# Changing a nanobody against a Myroides phage head closure protein

A lysine was the landmark of this site on the phage head closure protein from Myroides, a positive charge on a face of strands that also displayed hydrophobic side chains. The binder was a nanobody of 113 residues. Every structure and outcome here came from a computational model and remains an unverified prediction.

Target: MAVRKPYIGQMDRKIKILKVVNSKDRVGQEKSIIEVYSEPWAKLHSDFGSEDIDMAVMSSVSRVYVIRWRSDIERDGFKMLIEDCGVRYNVVSVSQLGRRSHLILKCVNEQ

Starting nanobody: EVQLVESGGGVVQPGGSLRLSCVASRIISRIFTMAWYRQTPGNQRDWLATILSPEFIDYADSVKGRFTVSRDNAKNTVYLQMNSLRPEDTALYYCRDEDTGYWGQGTLVTVSS

Co-folded model of the target and the binder:
């Protein structure tokens, strides 16, 4: 079986990567806001054979996305959210596929 | 927490084949990202291969075409099939859970006549 890497042609889904930014309201109190940081193309891996995530899956992971490698997302993605078709997910793991080729983003539903 | 145990190492002649196994303490699904590395004394561990699923596999150039990574989720095991082995493949071989950073203890492969 041929070894396959994700490519742009395999990425059929545009997602929003959201950054949590601390700011202050007009009375100086700390608050967090959510900003769109990037809108990359992604492959939704966990929908491959959808509804078939077995009991061996980390019980909270609901989505796995693959995007092209980016140093900023590799470094800071664990602090970010993904919005996909209006639904938000917290990124709980960022790992590489290969070396500076792609990133694997594992996510849980926003609580 | 994941405990990883590698096995299948041994002594083989150049050109030979070995299959390494990495058994995890919990079921490995297509969601976990697993990798193989190797290390010679005095050197850093070298990345060899990463597998998320049969669709998402990558290899280091030094082993591409000779090594094949696979997984069997029913057996909670990741494999490294090593063909056309060379003396420079002699090393301790480790599997790693790339999501957690945990390493196995390693299995020794020696390629010599």
């Amino acid at each position: 079986m041929a070894v396959r890497k994700p490519y742009i042609g395999q990425m059929d889904r545009k997602i929003k990567i959201l950054k949590v930014v601390n700011s202050k309201d007009r009375v100086g109190q700390e608050k967090s806001i959510i900003e769109v940081y990037s809108e990359p193309w992604a492959k939704l891996h966990s929908d491959f054979g959808s509804e078939d995530i077995d009991m061996a899956v980390m019980s909270s992971v609901s989505r796995v996305y693959v995007i092209r490698w980016r140093s900023d997302i590799e470094r800071d993605g664990f602090k970010m959210l993904i919005e996909d078709c209006g639904v938000r997910y917290n990124v709980v793991s960022v790992s590489q596929l290969g070396r500076r080729s792609h990133l694997i983003l594992k996510c849980v539903n926003e609580q | 927490e994941v405990q990883l145990v590698e096995s299948g190492g041994g002594v083989v002649q150049p050109g030979g084949s070995l299959r390494l196994s990495c058994v995890a303490s919990r079921i490995i699904s297509r969601i976990f990202t697993m990798a193989w590395y190797r290390q010679t004394p005095g050197n850093q561990r070298d990345w060899l291969a990463t597998i998320l699923s049969p669709e998402f596999i990558d290899y280091a150039d030094s082993v591409k075409g000779r090594f094949t990574v696979s997984r069997d989720n029913a057996k909670n095991t990741v494999y490294l099939q090593m063909n056309s082995l060379r003396p420079e493949d002699t090393a301790l071989y480790y599997c790693r859970d790339e999501d957690t950073g945990y390493w196995g203890q390693g299995t020794l492969v020696t390629v010599s006549s």

Numbering runs sequentially along each chain, without an antibody scheme. Target residues are always labelled as such, and all others are the binder's. Each mutant was compared with the parent, the best design up to that point.

At the start, the landmark lysine, target K106, met the binder's I31, T33 and D99. In CDR2, L52 rested against target H45 and I104, and F56 against target P6, K43, H45, V66 and L97.

## S29W/E55L/D99K

With S29W/E55L/D99K, the binder was predicted to bind much less avidly, and the model could not place it reliably. S29 in CDR1 had only grazed target D54, but E55 in CDR2 and D99 in CDR3 had formed salt bridges with target R4 and K106, respectively. Removing both acids and putting a lysine near K106 plausibly hurt, though no change was isolated.

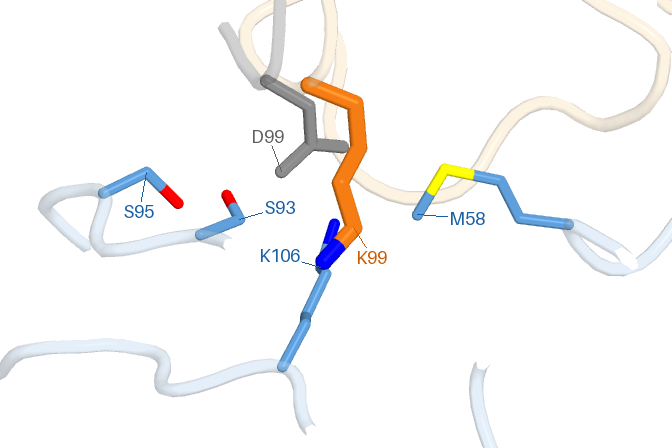
D99K laid onto the parent's pose near target S93, S95 and K106, with the old side chain gray, the new one orange and target residues blue. Throughout, dashed lines are the polar contacts of just the one model drawn; a bond that most other predictions lack is treated as absent in the text.

## S29V/F32W

The S29V/F32W mutant's affinity was estimated to be close to the parent's. V29 gained contact with target M58, which position 32 gave up as its tryptophan merely brushed target K106. S53 also hydrogen-bonded to target H45. One hydrophobic contact may have replaced another, and the parent stayed.

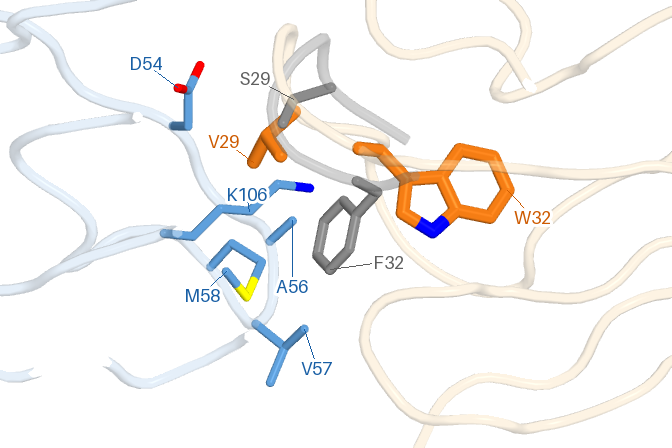
S29V/F32W with target D54, M58 and K106.

## F32H/D58G/Y59F

With F32H/D58G/Y59F, the modelled grip was about the same. H32 kept the contact with target M58. Glycine at CDR2 position 58 lost the salt bridge to target K5 and the contact with target G98, while F59 reached target P6 and I31 reached target M58. Either the bridge mattered little or the new contacts offset it. The parent was retained.

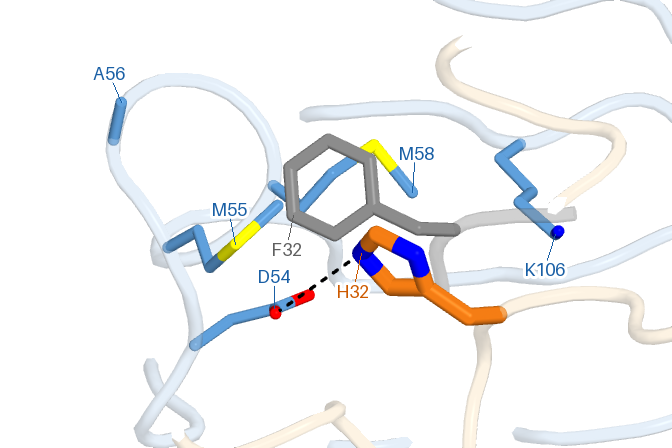
F32H with target D54, M55 and M58.

## R30Y/T33R/S53T

For R30Y/T33R/S53T, the computed verdict was a loss, with no dependable placement. R30 had lain against target F48 and paired with target D52, T33 had hydrogen-bonded to target K106, and S53 had skimmed target H45. An arginine at 33 might have repelled that lysine, but the lost salt bridge was another candidate.

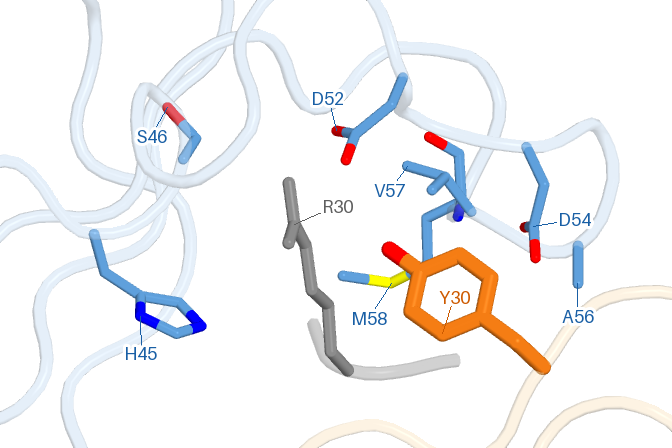
R30Y laid onto the parent's pose near target H45, D52 and D54.

## R30S/P54S

R30S/P54S did not move predicted binding, so the parent stood. Serine at 30 gave up the bridge to target D52 and only brushed target H45, S46 and F48, while position 54 made no lasting contact either way. F56 traded target P6 for I8, and D58 reached target L97. The arginine's bridge appeared dispensable.

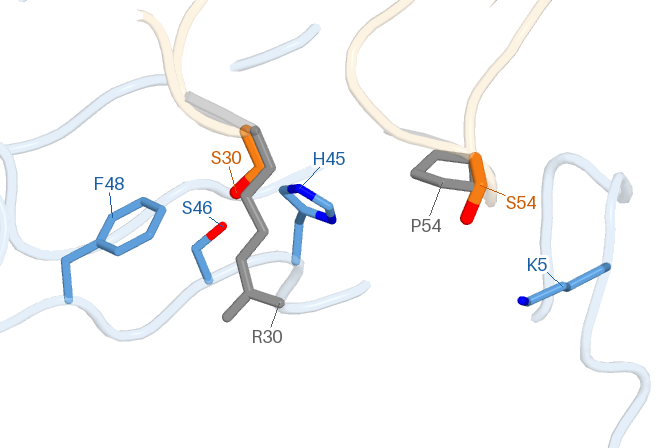
R30S/P54S with target H45, S46 and F48, the old binder laid onto the new pose.

## T33N/L52R/Y59F

With T33N/L52R/Y59F, predicted binding was far weaker, and no reliable complex emerged. T33 had bonded to target K106, whereas Y59 had no regular partner and its change had been tolerated in another combination. Arginine put a long, charged side chain where L52 met target H45 and I104, a likely mismatch, although T33N could have contributed.

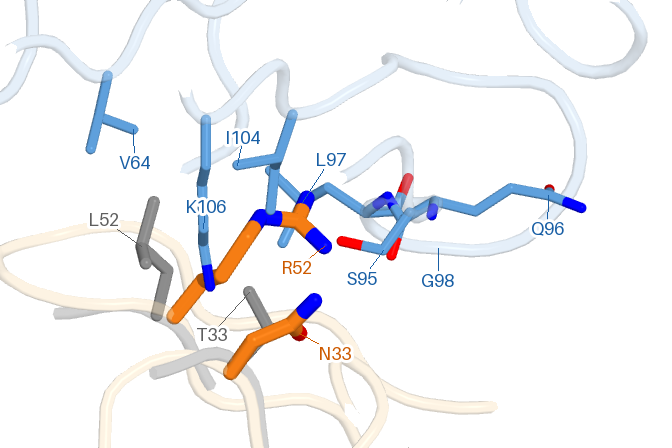
L52R/T33N laid onto the parent's pose near target V64, I104 and K106.

## L52W

The L52W mutant's affinity was estimated to be far below the parent's, and its position on the target was uncertain. This single change kept the hydrophobic character but added bulk, suggesting that the space by target H45 and I104 accommodated leucine but not an indole ring.

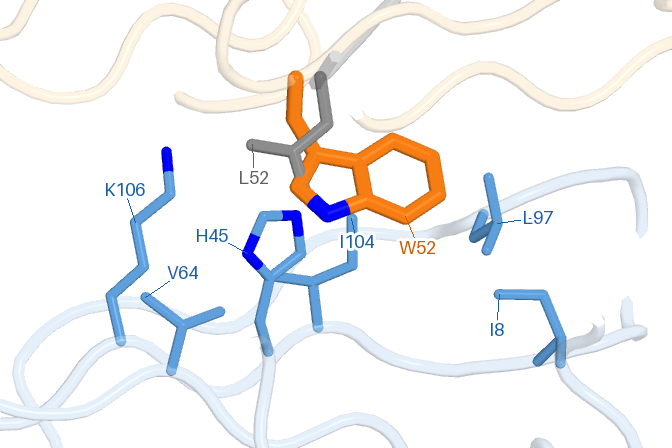
L52W with target H45, V64 and I104.

## I28N/F32Y/T33V

With I28N/F32Y/T33V, the binder gripped better in the model, and this mutant became the parent. Valine at 33 exchanged threonine's hydrogen bond to target K106 for contact with target I104, a natural partner for a nonpolar side chain of similar shape. N28 newly met target V57, and Y32 left target M58 to graze K106.

The binder also settled differently: D99 hydrogen-bonded to target S95, I31 left target V61, and F56 left target P6 and H45. No single CDR1 change could be credited.

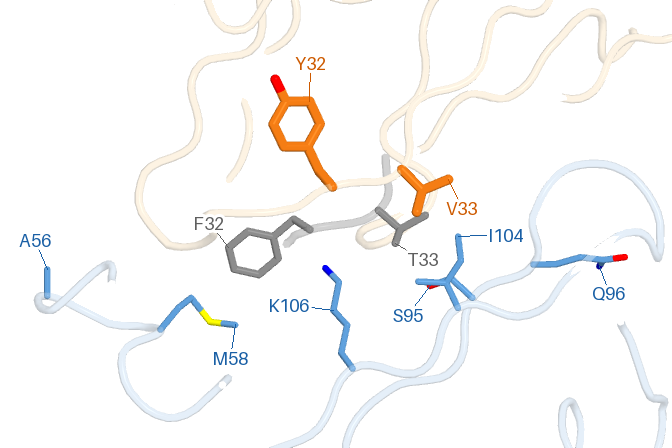
T33V/F32Y with target M58, I104 and K106.

## I27R/R30Q/I31K

The computed verdict on I27R/R30Q/I31K was a loss. The binder moved, R27 reached target I53, and Q30 gave up target F48 and D52, only brushing target H45. K31 kept the backbone bond to target K106 and the contact with F48, and bonded to the backbone of target M58, but it no longer lay against target V64 or K106. Losing isoleucine's hydrophobic fit may have outweighed the new contacts.

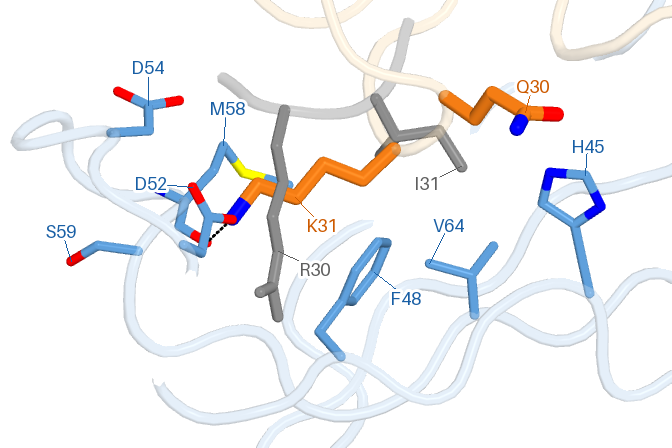
I31K/R30Q with target F48, M58 and V64.

## V33A

V33A impaired predicted binding. Alanine only grazed target Q96 and I104, where valine had sat against I104, and N28 lost target V57. This single change suggested that valine's methyl groups filled useful space.

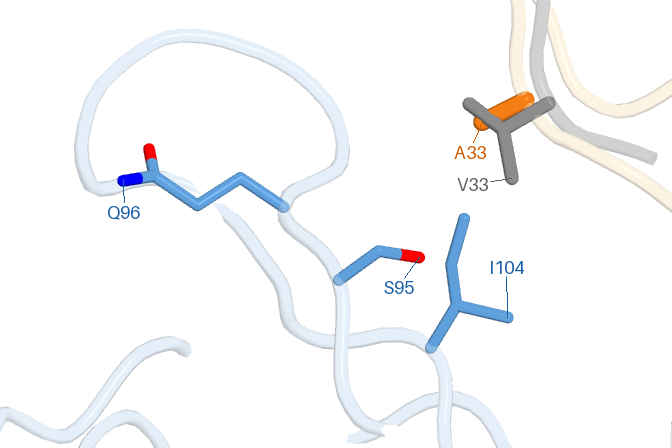
V33A with target S95, Q96 and I104.

## R30L

With R30L, the binder was expected to bind just as before, and the parent was kept. Leucine exchanged target F48 and D52 for target M55. S53 and F56 gained contact with target H45, while N28 lost target V57. Again, the arginine seemed replaceable.

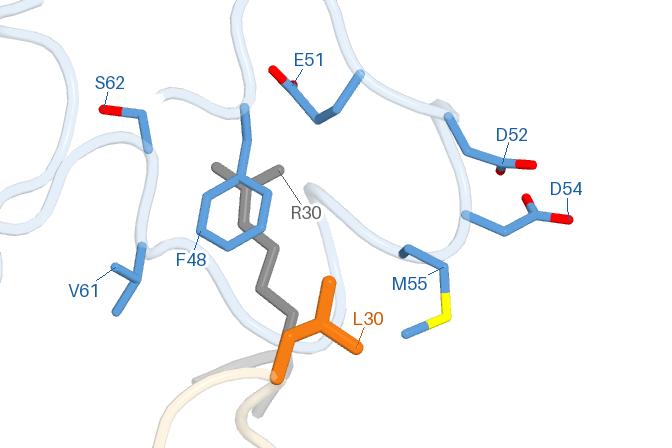
R30L with target F48, D52 and M55.

## R30N

The R30N mutant's affinity was estimated to be higher than the parent's, and it was carried forward. Asparagine only brushed target F48, where arginine had leaned on F48 and D52, and N28 lost target V57. The contacts did not explain this gain.

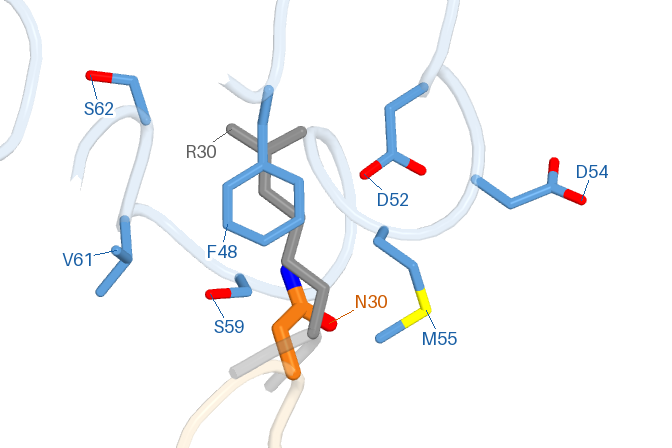
R30N with target F48, D52 and M55.

## N30V

With N30V, the modelled grip was worse. Valine met target V57 in place of the light touch on target F48, and the binder changed position. Because leucine had been tolerated here, hydrophobicity alone was an unlikely cause; valine's branching near the backbone may have suited the loop less well.

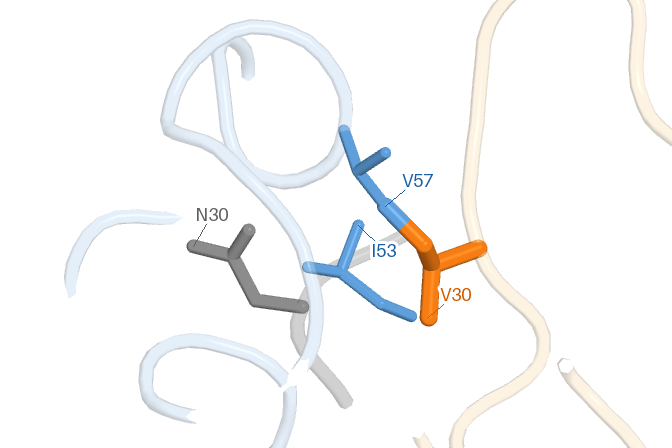
N30V with target I53 and V57, the old binder laid onto the new pose.

## I31R/P54E/D58L

For I31R/P54E/D58L, the computed verdict was a large loss, without a trustworthy binding mode. I31 had nestled against target F48, V64 and K106, D58 had touched target G98, and P54 had no steady partner. Arginine brought positive charge into a largely hydrophobic patch beside a lysine, a plausible but unisolated cause.

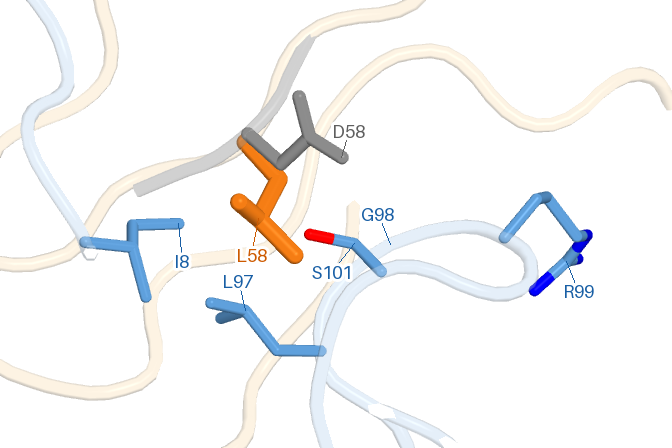
D58L laid onto the parent's pose near target L97, G98 and S101.

## V33A/P54T/F56R

V33A/P54T/F56R severely impaired predicted binding and left the placement unresolved. V33A had already cost something alone, and P54 lacked lasting contacts. The further drop may have come from putting a cation where the F56 ring met target K43, V66 and L97.

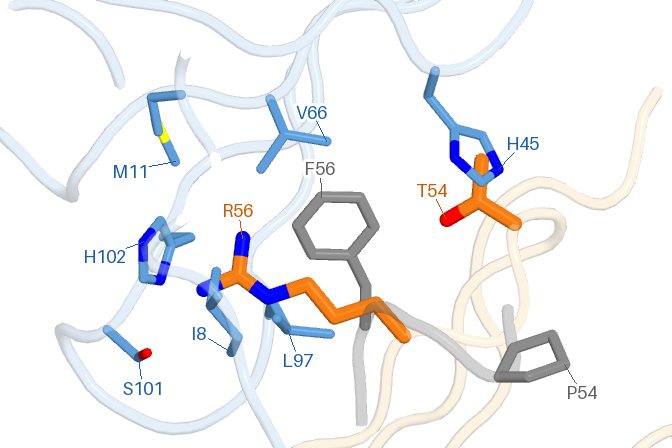
F56R/P54T laid onto the parent's pose near target M11, V66 and L97.

## I31L/D99G

With I31L/D99G, the binder was predicted to bind far less avidly, and the model found no convincing arrangement. Glycine could supply neither D99's salt bridge to target K106 nor its hydrogen bond to target S95. Leucine also reshaped the side chain facing target F48 and V64, so either change could have been responsible.

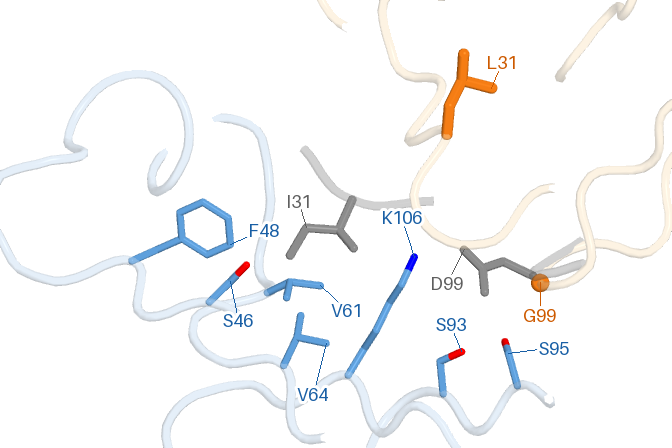
I31L/D99G laid onto the parent's pose near target F48, S95 and K106.

## S29F/D58E

The S29F/D58E mutant's affinity was estimated to exceed the parent's, and it took over that role. The longer glutamate kept target G98, added target L97 and hydrogen-bonded to target S101. I31 regained target V61, Y32 settled against target K106, and F56 reached target M11. Position 29 made no lasting contact before or after, but an indirect contribution remained possible.

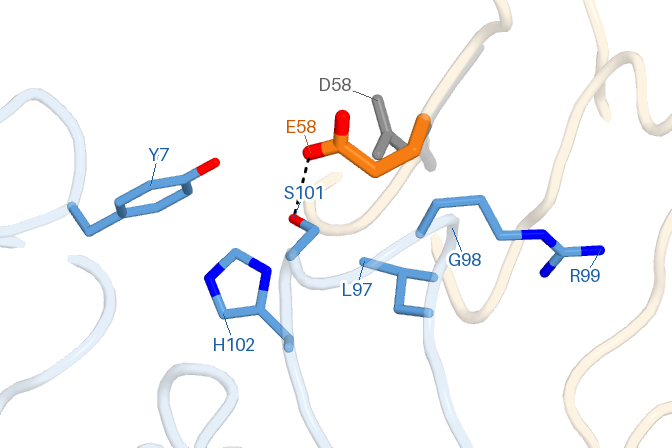
D58E with target L97, G98 and S101.

## N30H/L52K

With N30H/L52K, the modelled grip was much worse, and the binder could not be positioned with confidence. N30 had made a backbone hydrogen bond to target H45, and L52 had rested against target H45 and I104. Lysine, like arginine earlier, probably suited that spot poorly, though N30H was not tested separately.

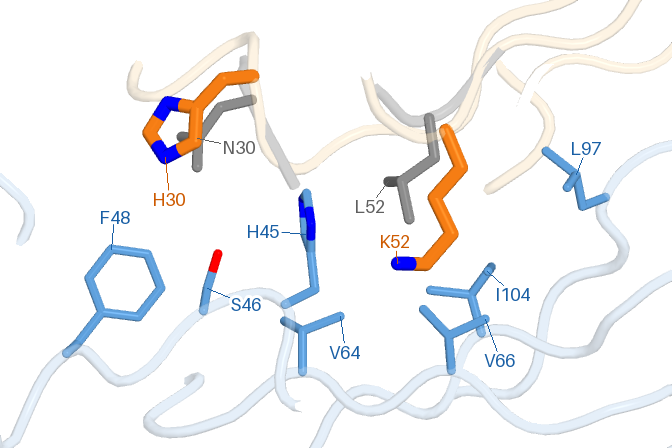
L52K/N30H laid onto the parent's pose near target H45, F48 and I104.

## Y32S/I51V/E58D

The computed verdict on Y32S/I51V/E58D was a gain, and all three changes were kept. S32 only brushed target K106, where tyrosine had lain against it, and V51 grazed target L97 as isoleucine had. The restored aspartate gave up L97 and the hydrogen bond to target S101, but still touched target G98 and S101 and bonded to the backbone of target R99.

T50 gained a bond to the backbone of target G98, while N30 lost its bond to target H45. A better fit to the target's loop could explain the gain, though the changes were not separated.

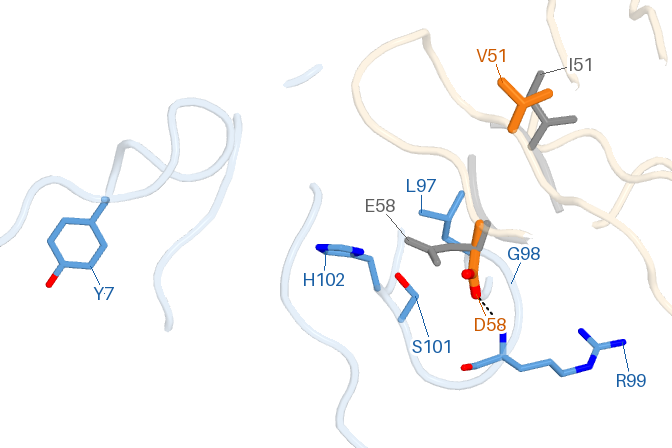
E58D/I51V with target L97, G98, R99 and S101.

## The resulting design

This mutant was the best overall, with a confidently modelled interface and predicted binding far better than the start's. Its net changes were I28N/S29F/R30N/F32S/T33V/I51V.

Final nanobody: EVQLVESGGGVVQPGGSLRLSCVASRINFNISVMAWYRQTPGNQRDWLATVLSPEFIDYADSVKGRFTVSRDNAKNTVYLQMNSLRPEDTALYYCRDEDTGYWGQGTLVTVSS

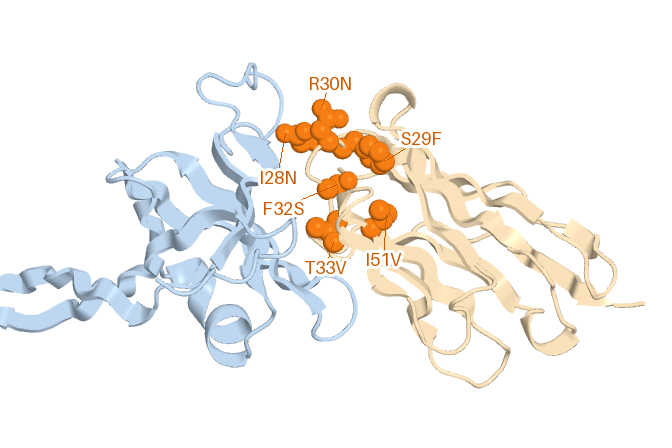
The whole final complex, with the target pale blue, the binder pale orange and side chains that differ from the start as orange spheres.

## What the target wanted

The predictions favored hydrophobic side chains of the appropriate size on the target's strands: I31 against target F48, V61 and V64, V33 against target I104, L52 against target H45, and aromatic F56 against target M11, V66, L97 and H102. Single changes supported valine over alanine at 33 and leucine over tryptophan at 52.

Polar contacts surrounded these. Acidic D99 paired with target K106 and bonded to target S95, and the I31 backbone also bonded to K106. The target's G98–R99 loop was held by framework W47 and by hydrogen bonds from Y37, T50 and D58. Position 30 did best with asparagine, for unclear reasons, while 32 accepted varied side chains.

The predictions disfavored bulk at 52, alanine at 33 and valine at 30. Every mutant that removed the acid at 99, or put a positive charge at 31, 33, 52 or 56, also fared worse, though always alongside other changes.